The target is a YlxQ family RNA-binding protein from Bacillales: MKVGREKWISLLGLAARARELVSGEELVINDIRRKNVYLVLISADASAATAKKIQDKCQHYDIPYKVGADRFVLGSAIGKAERVVIGVKSKGFAGKISDLMDQ

The starting binder is a nanobody, numbered sequentially along its chain: QVQLQESGGGLVQAGGSLRLSCAASGSTSNIIAMGWYRQAPGKEREFVATILNDGFTIYADSVKGRFTISRDNAKNTVYLQMNSLKPEDTAVYYCAVFRLLSPESLGVYLYWGQGTQVTVSS

The two are predicted to dock like this:
């Protein structure tokens, strides 16, 4: 039995409304380089090339990342049609989202 | 629908304190968070603080350490204790309620209060 939407997805929506997110591969990579994000989310259906590129950047700059949901779920949560890569710019949101994903 | 009743704004000298409150009524099922945003003249509305239904709090960097968000679940009321106020904190403060359309909805509905003016004089 599936409960409704997962709590971390709802919290991602709140972070979007708080303007504490950046989305899209190029914009997220720029903020990784600036260390302006505290968590990167990658959709589970990201291409191998995209996932590797983002993961390598995160590892290089010591930014945690997590893989979850698909691009349509991530996109819809933040008011977009689809999104493969999202960066979280707030420590508070990043920490709570990460904790909820580990449950 | 959700109705929001805000109070507690006013004029205060820099270094002073104010306590805002906001009571939610009406269709309050599936509220997942309550919070505060603010809008200074000529600026976009910006996030201040939120408290989740499990009690977890999140603050904008600009207010962390000075502002404290709390709530009374029995009254569906959220509070913002604002200490060490600065002229830069001058804004209209809006209560916000985040609600799911249904347990399975991807959308989060955002309801706003009318706003309460906070003015911090130097």
């Amino acid at each position: 039995m599936k409960v409704g939407r997962e709590k971390w997805i709802s919290l991602l929506g709140l972070a979007a409304r708080a303007r504490e997110l950046v989305s899209g591969e190029e914009l997220v990579i720029n903020d990784i380089r600036r260390k302006n994000v505290y968590l990167v989310l990658i959709s589970a259906d990201a291409s191998a090339a995209t996932a590797k590129k983002i993961q390598d950047k995160c590892q290089h700059y010591d930014i945690p990342y997590k893989v979850g949901a698909d691009r349509f779920v991530l996109g819809s949560a933040i008011g977009k049609a689809e999104r493969v890569v999202i960066g979280v710019k707030s420590k508070g949101f990043a920490g709570k989202i990460s904790d909820l994903m580990d449950q | 629908q959700v109705q929001l009743q805000e109070s507690g704004g006013g004029l205060v000298q820099a270094g002073g304190s104010l306590r805002l409150s906001c009571a939610a009524s009406g269709s309050t099922s599936n509220i997942i968070a309550m919070g505060w945003y603010r809008q200074a003249p000529g600026k976009e509305r910006e996030f201040v603080a939120t408290i989740l239904n499990d009690g977890f709090t999140i603050y904008a960097d600009s207010v962390k350490g000075r502002f404290t968000i709390s709530r009374d679940n029995a009254k569906n009321t959220v509070y913002l204790q604002m200490n060490s106020l600065k002229p830069e904190d001058t804004a209209v403060y809006y209560c916000a309620v985040f609600r799911l359309l249904s347990p399975e909805s991807l959308g989060v509905y955002l309801y706003w209060g009318q706003g309460t003016q906070v003015t911090v004089s130097s």

All structures and outcomes here come from computer prediction rather than measurement, so real binding may differ.

## Design 1: L106Y

L106Y, in CDR3, is predicted to leave binding about the same. The tyrosine keeps the leucine's backbone hydrogen bond with target Arg5, but its larger side chain rests against target Arg5, Ile9 and Val73 instead of Ser76. The exchange seems roughly even, and the starting sequence remains the baseline.

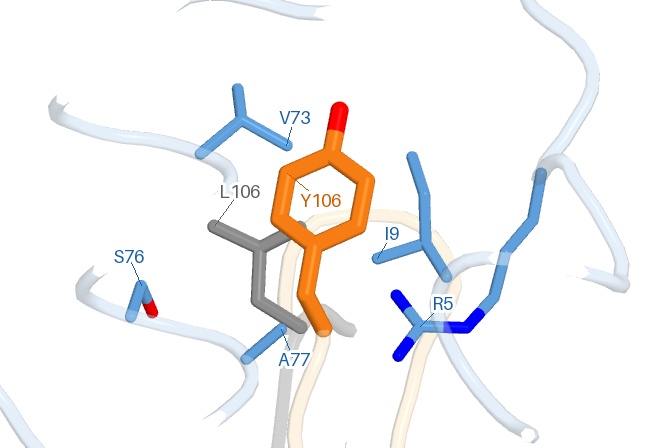
L106Y with target Arg5, Ile9, Val73 and Ser76, showing the old side chain in gray, the new one in orange and target residues in blue. Dashes in these pictures mark polar contacts in a single prediction; some don't hold up in repeat predictions, and the text doesn't count them.

## Design 2: F56W

The CDR2 mutation F56W underperforms the baseline in silico. Phe56 lies against target Lys96, and tryptophan also reaches target Gly92 and Phe93. However, binder Leu52 loses Lys96, and binder Ser105 and Leu106 lose their backbone hydrogen bonds with target Arg5. The bulkier ring may disturb the surrounding fit, and Phe56 stays.

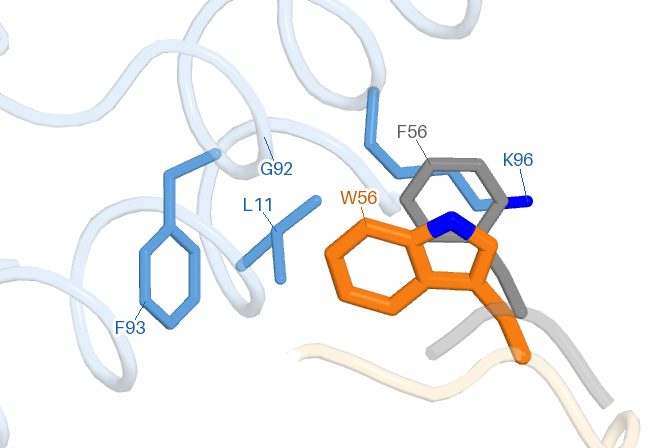
F56W with target Leu11, Gly92, Phe93 and Lys96.

## Design 3: I32F

I32F, in CDR1, is predicted to boost binding greatly. Isoleucine touches target Leu14, whereas phenylalanine spreads over Lys7, Ser10 and Leu11 of the same helix. The broad ring probably buries more nonpolar surface, enough to outweigh the loss of binder Val108's contact with Leu14 and of the backbone hydrogen bonds from binder Ser105 and Leu106 to target Arg5. This design becomes the baseline.

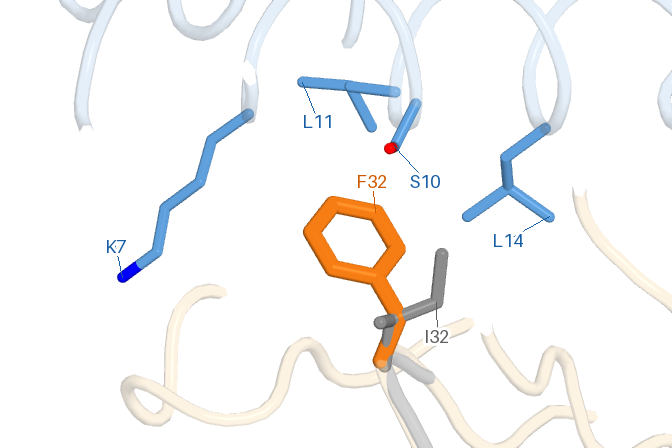
I32F with target Lys7, Ser10, Leu11 and Leu14.

## Design 4: G107L

G107L is expected to help. This CDR3 glycine has no lasting contact with the target, while leucine reaches target Ser76. Binder Leu100 now meets target Lys7, Pro103 forms a backbone hydrogen bond with it, and binder Asp54 touches target Val3, although binder Leu106 leaves target Val73. Replacing a flexible glycine may settle the loop as well as add surface. The mutation joins I32F in the baseline.

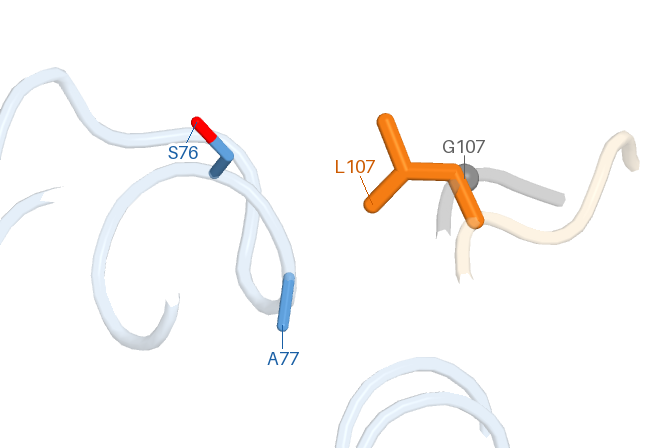
G107L with target Ser76 and Ala77.

## Design 5: F56I/V108E

Together, F56I in CDR2 and V108E in CDR3 are predicted to diminish binding sharply. Ile56 still touches target Lys96, but Glu108 trades valine's contacts with target Ser10 and Leu14 for a salt bridge to Arg5. The binder shifts, its Asp54 pairing with target Lys7 while its Phe32 and Tyr37 lose target Leu14 and Arg17, respectively. A charge may suit the surface around Leu14 poorly, but the two mutations' effects cannot be separated. Neither is kept.

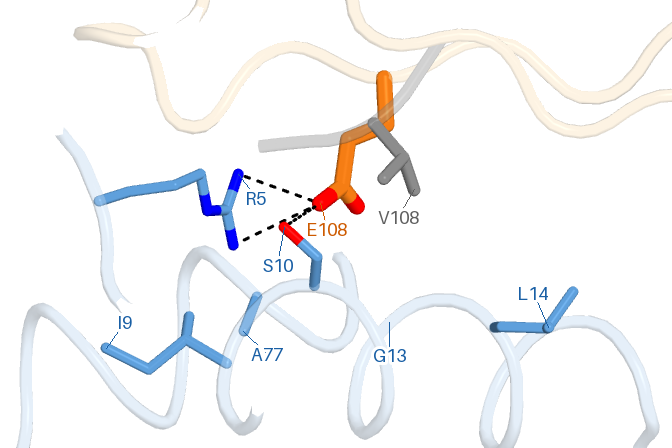
V108E with target Arg5, Ser10, Gly13 and Leu14.

## Design 6: V108L

With V108L, predicted binding is essentially unchanged. Leucine covers target Ser10 and Leu14 just as valine does, though binder Phe32 loses touch with Leu14. The site appears to accept a slightly longer hydrophobic side chain without rewarding it, so Val108 remains.

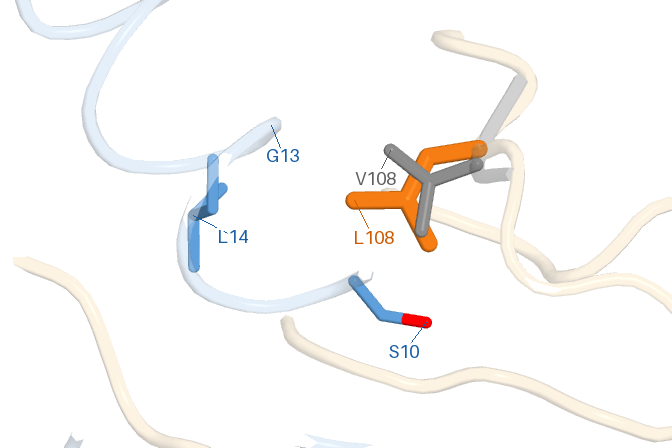
V108L with target Ser10, Gly13 and Leu14.

## Design 7: S105E

S105E, in CDR3, is predicted to be harmless but no help. Serine and glutamate both only graze target Lys7 and Ser10, and the new negative charge forms no salt bridge with the lysine. The position is probably too peripheral to matter much, and the baseline keeps Ser105.

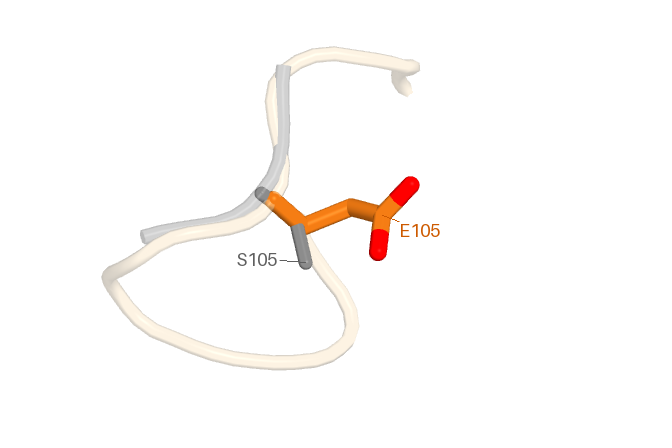
S105E, with no target residue near enough to be drawn.

## Design 8: P103M

The CDR3 mutation P103M is expected to hurt. Proline's backbone hydrogen bond with target Lys7 disappears, and methionine finds no stable contact in return. Binder Leu100 also loses Lys7, while binder Tyr37 and Asp54 lose target Arg17 and Val3, respectively. The long side chain may favor a different loop shape, and Pro103 is retained.

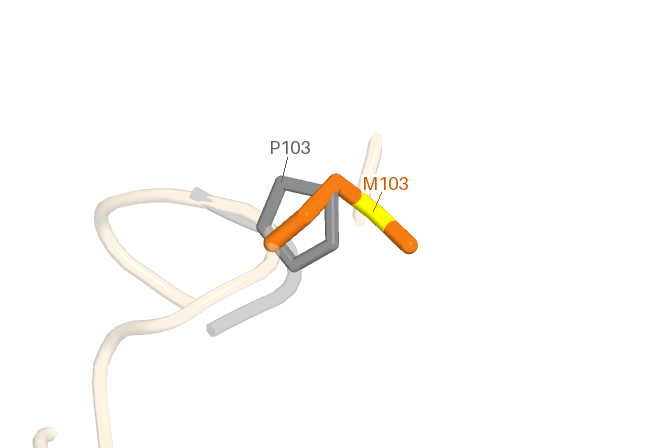
P103M, with no target residue within drawing range.

## Design 9: F98D

F98D, in CDR3, performs on a par with the baseline in silico. Phenylalanine leans on target Leu14 and Arg17, while aspartate still touches Leu14 and forms a salt bridge with Arg17. The charge pair plausibly makes up for the lost ring without surpassing it. The baseline is unchanged.

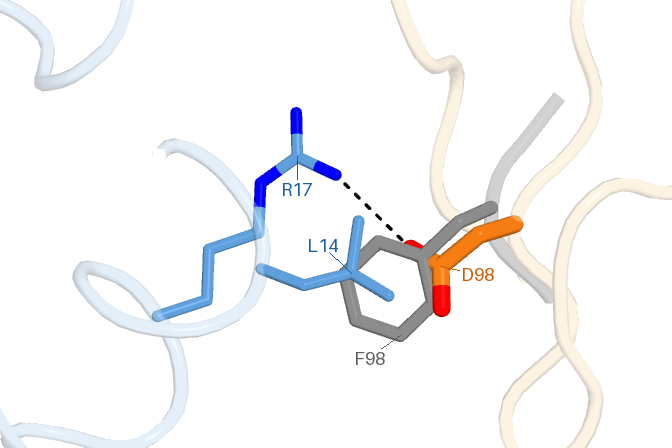
F98D with target Leu14 and Arg17.

## Design 10: I58D

I58D, in CDR2, is predicted to be very harmful. Isoleucine sits against target Gly92 and Phe93, a nonpolar stretch of helix. With aspartate, the binder cannot be placed reliably, so its new contacts are unknown. A likely cause is the cost of burying a charge against this hydrophobic patch. Ile58 stays.

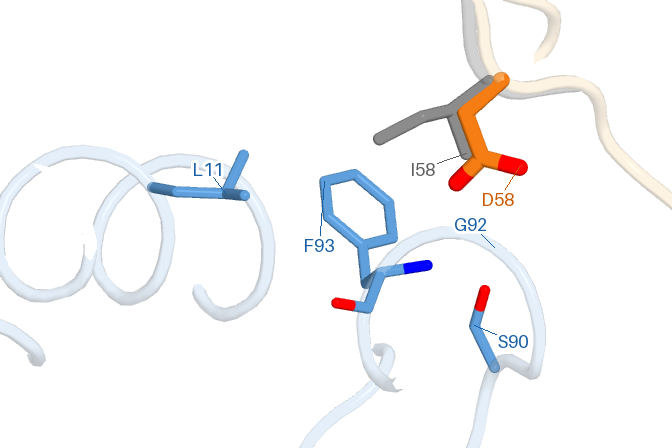
I58D laid onto the baseline's pose, with target Leu11, Ser90, Gly92 and Phe93.

## Design 11: F98D/L106Y

The CDR3 pair F98D/L106Y outperforms the baseline in silico. Asp98 gives up the ring's contact with target Leu14 and forms a salt bridge with Arg17. Tyr106 keeps leucine's contacts with target Glu6 and Ile9 and its backbone hydrogen bond with Ser10, and also reaches Val73. In the binder's framework, Tyr37 gains a hydrogen bond to Arg17 and Trp112 settles against it. Binder Thr50 now touches Leu14, while binder Phe32 loses Lys7 and Leu14, and Asp54 loses target Val3.

F98D alone makes little predicted difference on this baseline, and the same holds for L106Y on the starting sequence. The tyrosine's benefit therefore seems to depend on context, whether Asp98, the earlier mutations or both. The pair enters the baseline.

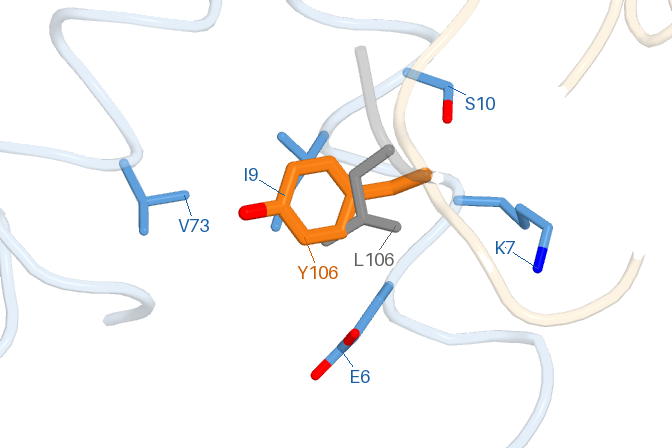
L106Y with target Glu6, Lys7, Ile9, Ser10 and Val73.

## Design 12: L110T

L110T, in CDR3, is expected to neither help nor hurt. Leucine rests against target Arg17, and threonine hydrogen-bonds to it instead. Target Leu14 regains binder Phe32 and Asp98 but loses Thr50. Arginine offers both a nonpolar stem and a polar tip, which may explain why either residue serves. Leu110 remains.

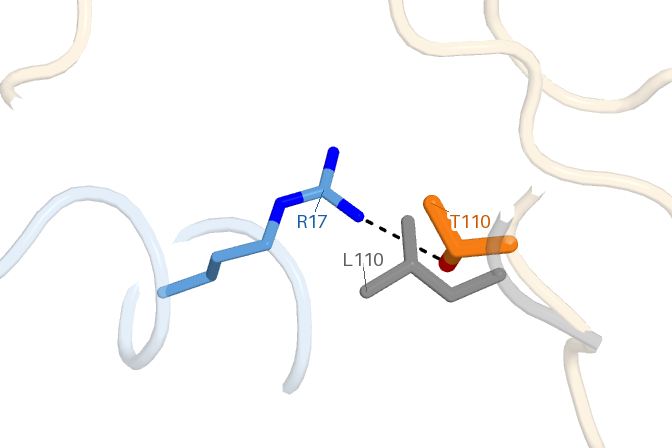
L110T with target Arg17.

## Design 13: F56L/D98E

F56L/D98E underperforms the baseline by a wide margin in silico. Leu56 maintains the contact with target Lys96, and Glu98 keeps the salt bridge with target Arg17 while adding Leu14. Binder Phe32 regains target Lys7, but binder Tyr37 loses Arg17 entirely, and binder Arg45 loses its backbone hydrogen bond with target Arg19. The longer acid may disrupt the arrangement around Arg17, or the missing ring at 56 may matter. Neither mutation is tested alone, and both are dropped.

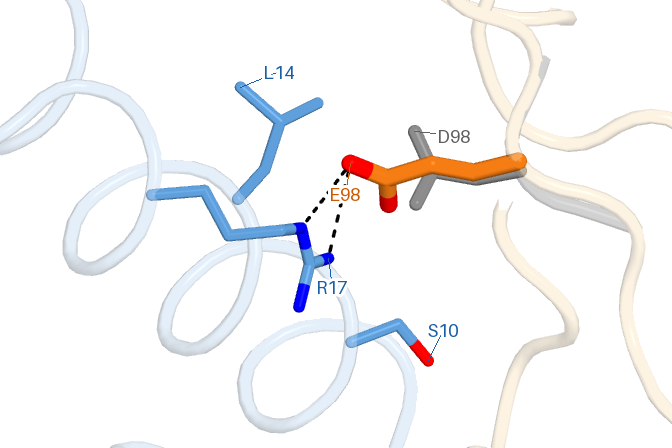
D98E with target Ser10, Leu14 and Arg17.

## Design 14: P103A

Predicted binding holds steady with P103A. Alanine preserves proline's backbone hydrogen bond with target Lys7. Set beside the methionine result, this suggests that a compact residue is enough and the proline ring is not essential. With nothing gained, Pro103 stays.

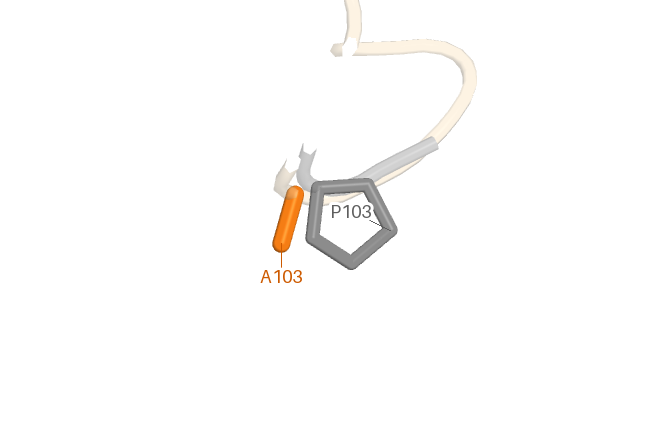
P103A, with no target residue close enough to appear.

## Design 15: D98S

D98S is predicted to diminish binding. Serine cannot form the salt bridge with target Arg17 and only brushes Leu14. Binder Tyr37 also loses Arg17, and binder Thr50 loses Leu14. Serine offers neither aspartate's charge nor the original phenylalanine's broad surface, which probably leaves the arginine poorly held. Asp98 is kept.

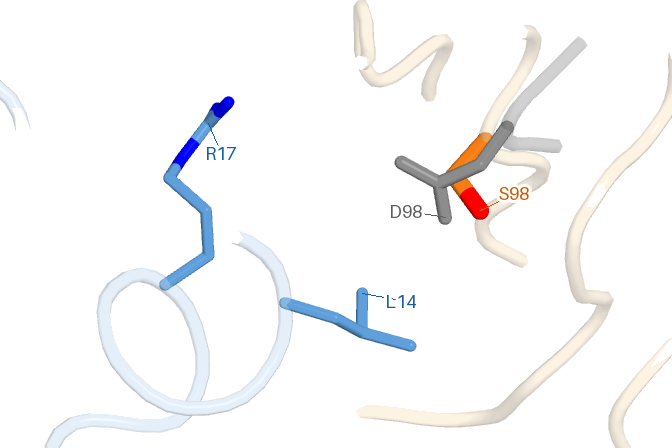
D98S with target Leu14 and Arg17.

## Design 16: L52H

The CDR2 mutation L52H is expected to hurt severely. Leucine spans target Leu11 and Lys96, whereas histidine touches only the lysine. A flat, polar ring is likely a poor substitute for a leucine-to-leucine hydrophobic contact. The baseline retains Leu52.

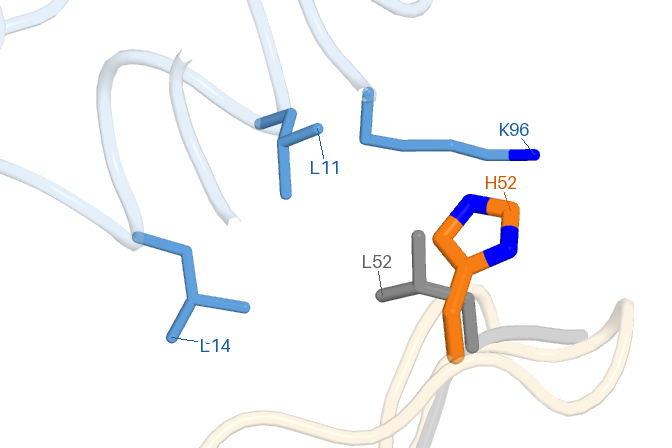
L52H with target Leu11, Leu14 and Lys96.

## Design 17: T50V

T50V, in CDR2, is predicted to be harmful. Threonine touches target Leu14, but the similarly sized valine makes no consistent contact, and the binder shifts. Binder Phe32 picks up target Lys7, and Val108 picks up target Gly13 and Ala77. Meanwhile, target Arg17 loses its hydrogen bond with Tyr37 and salt bridge with Asp98, and Pro103 loses its backbone bond with Lys7. The contacts do not explain why removing a hydroxyl moves the binder. Thr50 stays.

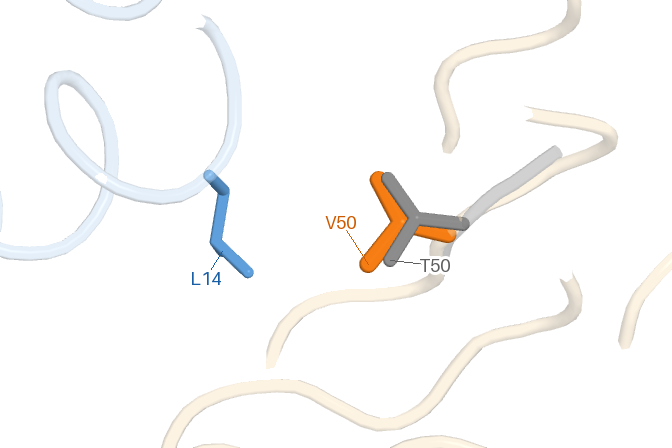
T50V with target Leu14.

## The best design and what the predictions favor

The best design is design 11, which carries I32F/F98D/L106Y/G107L. It far outperforms the starting nanobody in silico, and its interface is predicted with confidence.

Its sequence is: QVQLQESGGGLVQAGGSLRLSCAASGSTSNIFAMGWYRQAPGKEREFVATILNDGFTIYADSVKGRFTISRDNAKNTVYLQMNSLKPEDTAVYYCAVDRLLSPESYLVYLYWGQGTQVTVSS

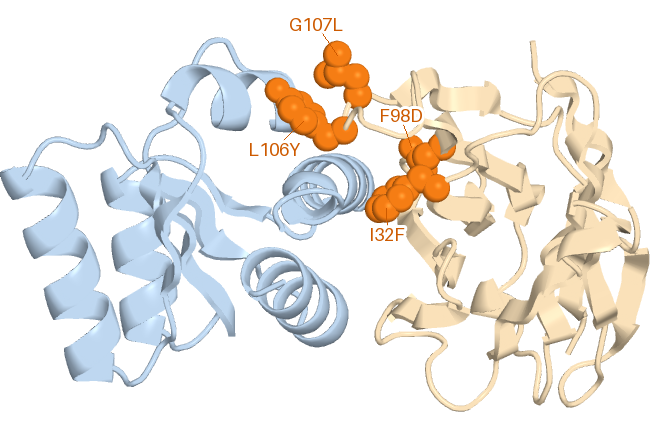
The final complex, with the target in pale blue, the binder in pale orange and the side chains that differ from the start as orange spheres.

The predictions favor hydrophobic cover for the target's helices. That means a binder phenylalanine at 32 over target Ser10 and Leu11, leucine at 52 against Leu11 and Lys96, phenylalanine at 56 beside Lys96, and isoleucine at 58 against Gly92 and Phe93. In CDR3, leucine is preferred to glycine at 107, and tyrosine at 106 suits target Glu6, Ile9 and Val73 in the final context.

The target's basic residues are met by well-placed acids. Binder Asp98 pairs with target Arg17, which binder Tyr37, Leu110 and Trp112 also surround. The untested binder Glu44 and Asp54 pair with target Arg19 and Lys96, respectively. Threonine is favored at 50, beside target Leu14, and a compact residue at 103, whose backbone bonds with target Lys7. Positions 105, 108 and 110 tolerate glutamate, leucine and threonine, respectively, without predicted gain.

The predictions most strongly disfavor aspartate at 58 and histidine at 52, both polar replacements on nonpolar surface. They also argue against tryptophan at 56, methionine at 103, serine at 98, valine at 50, and the pairs F56I/V108E and F56L/D98E. An added contact or salt bridge is not enough in these models when the surrounding fit suffers.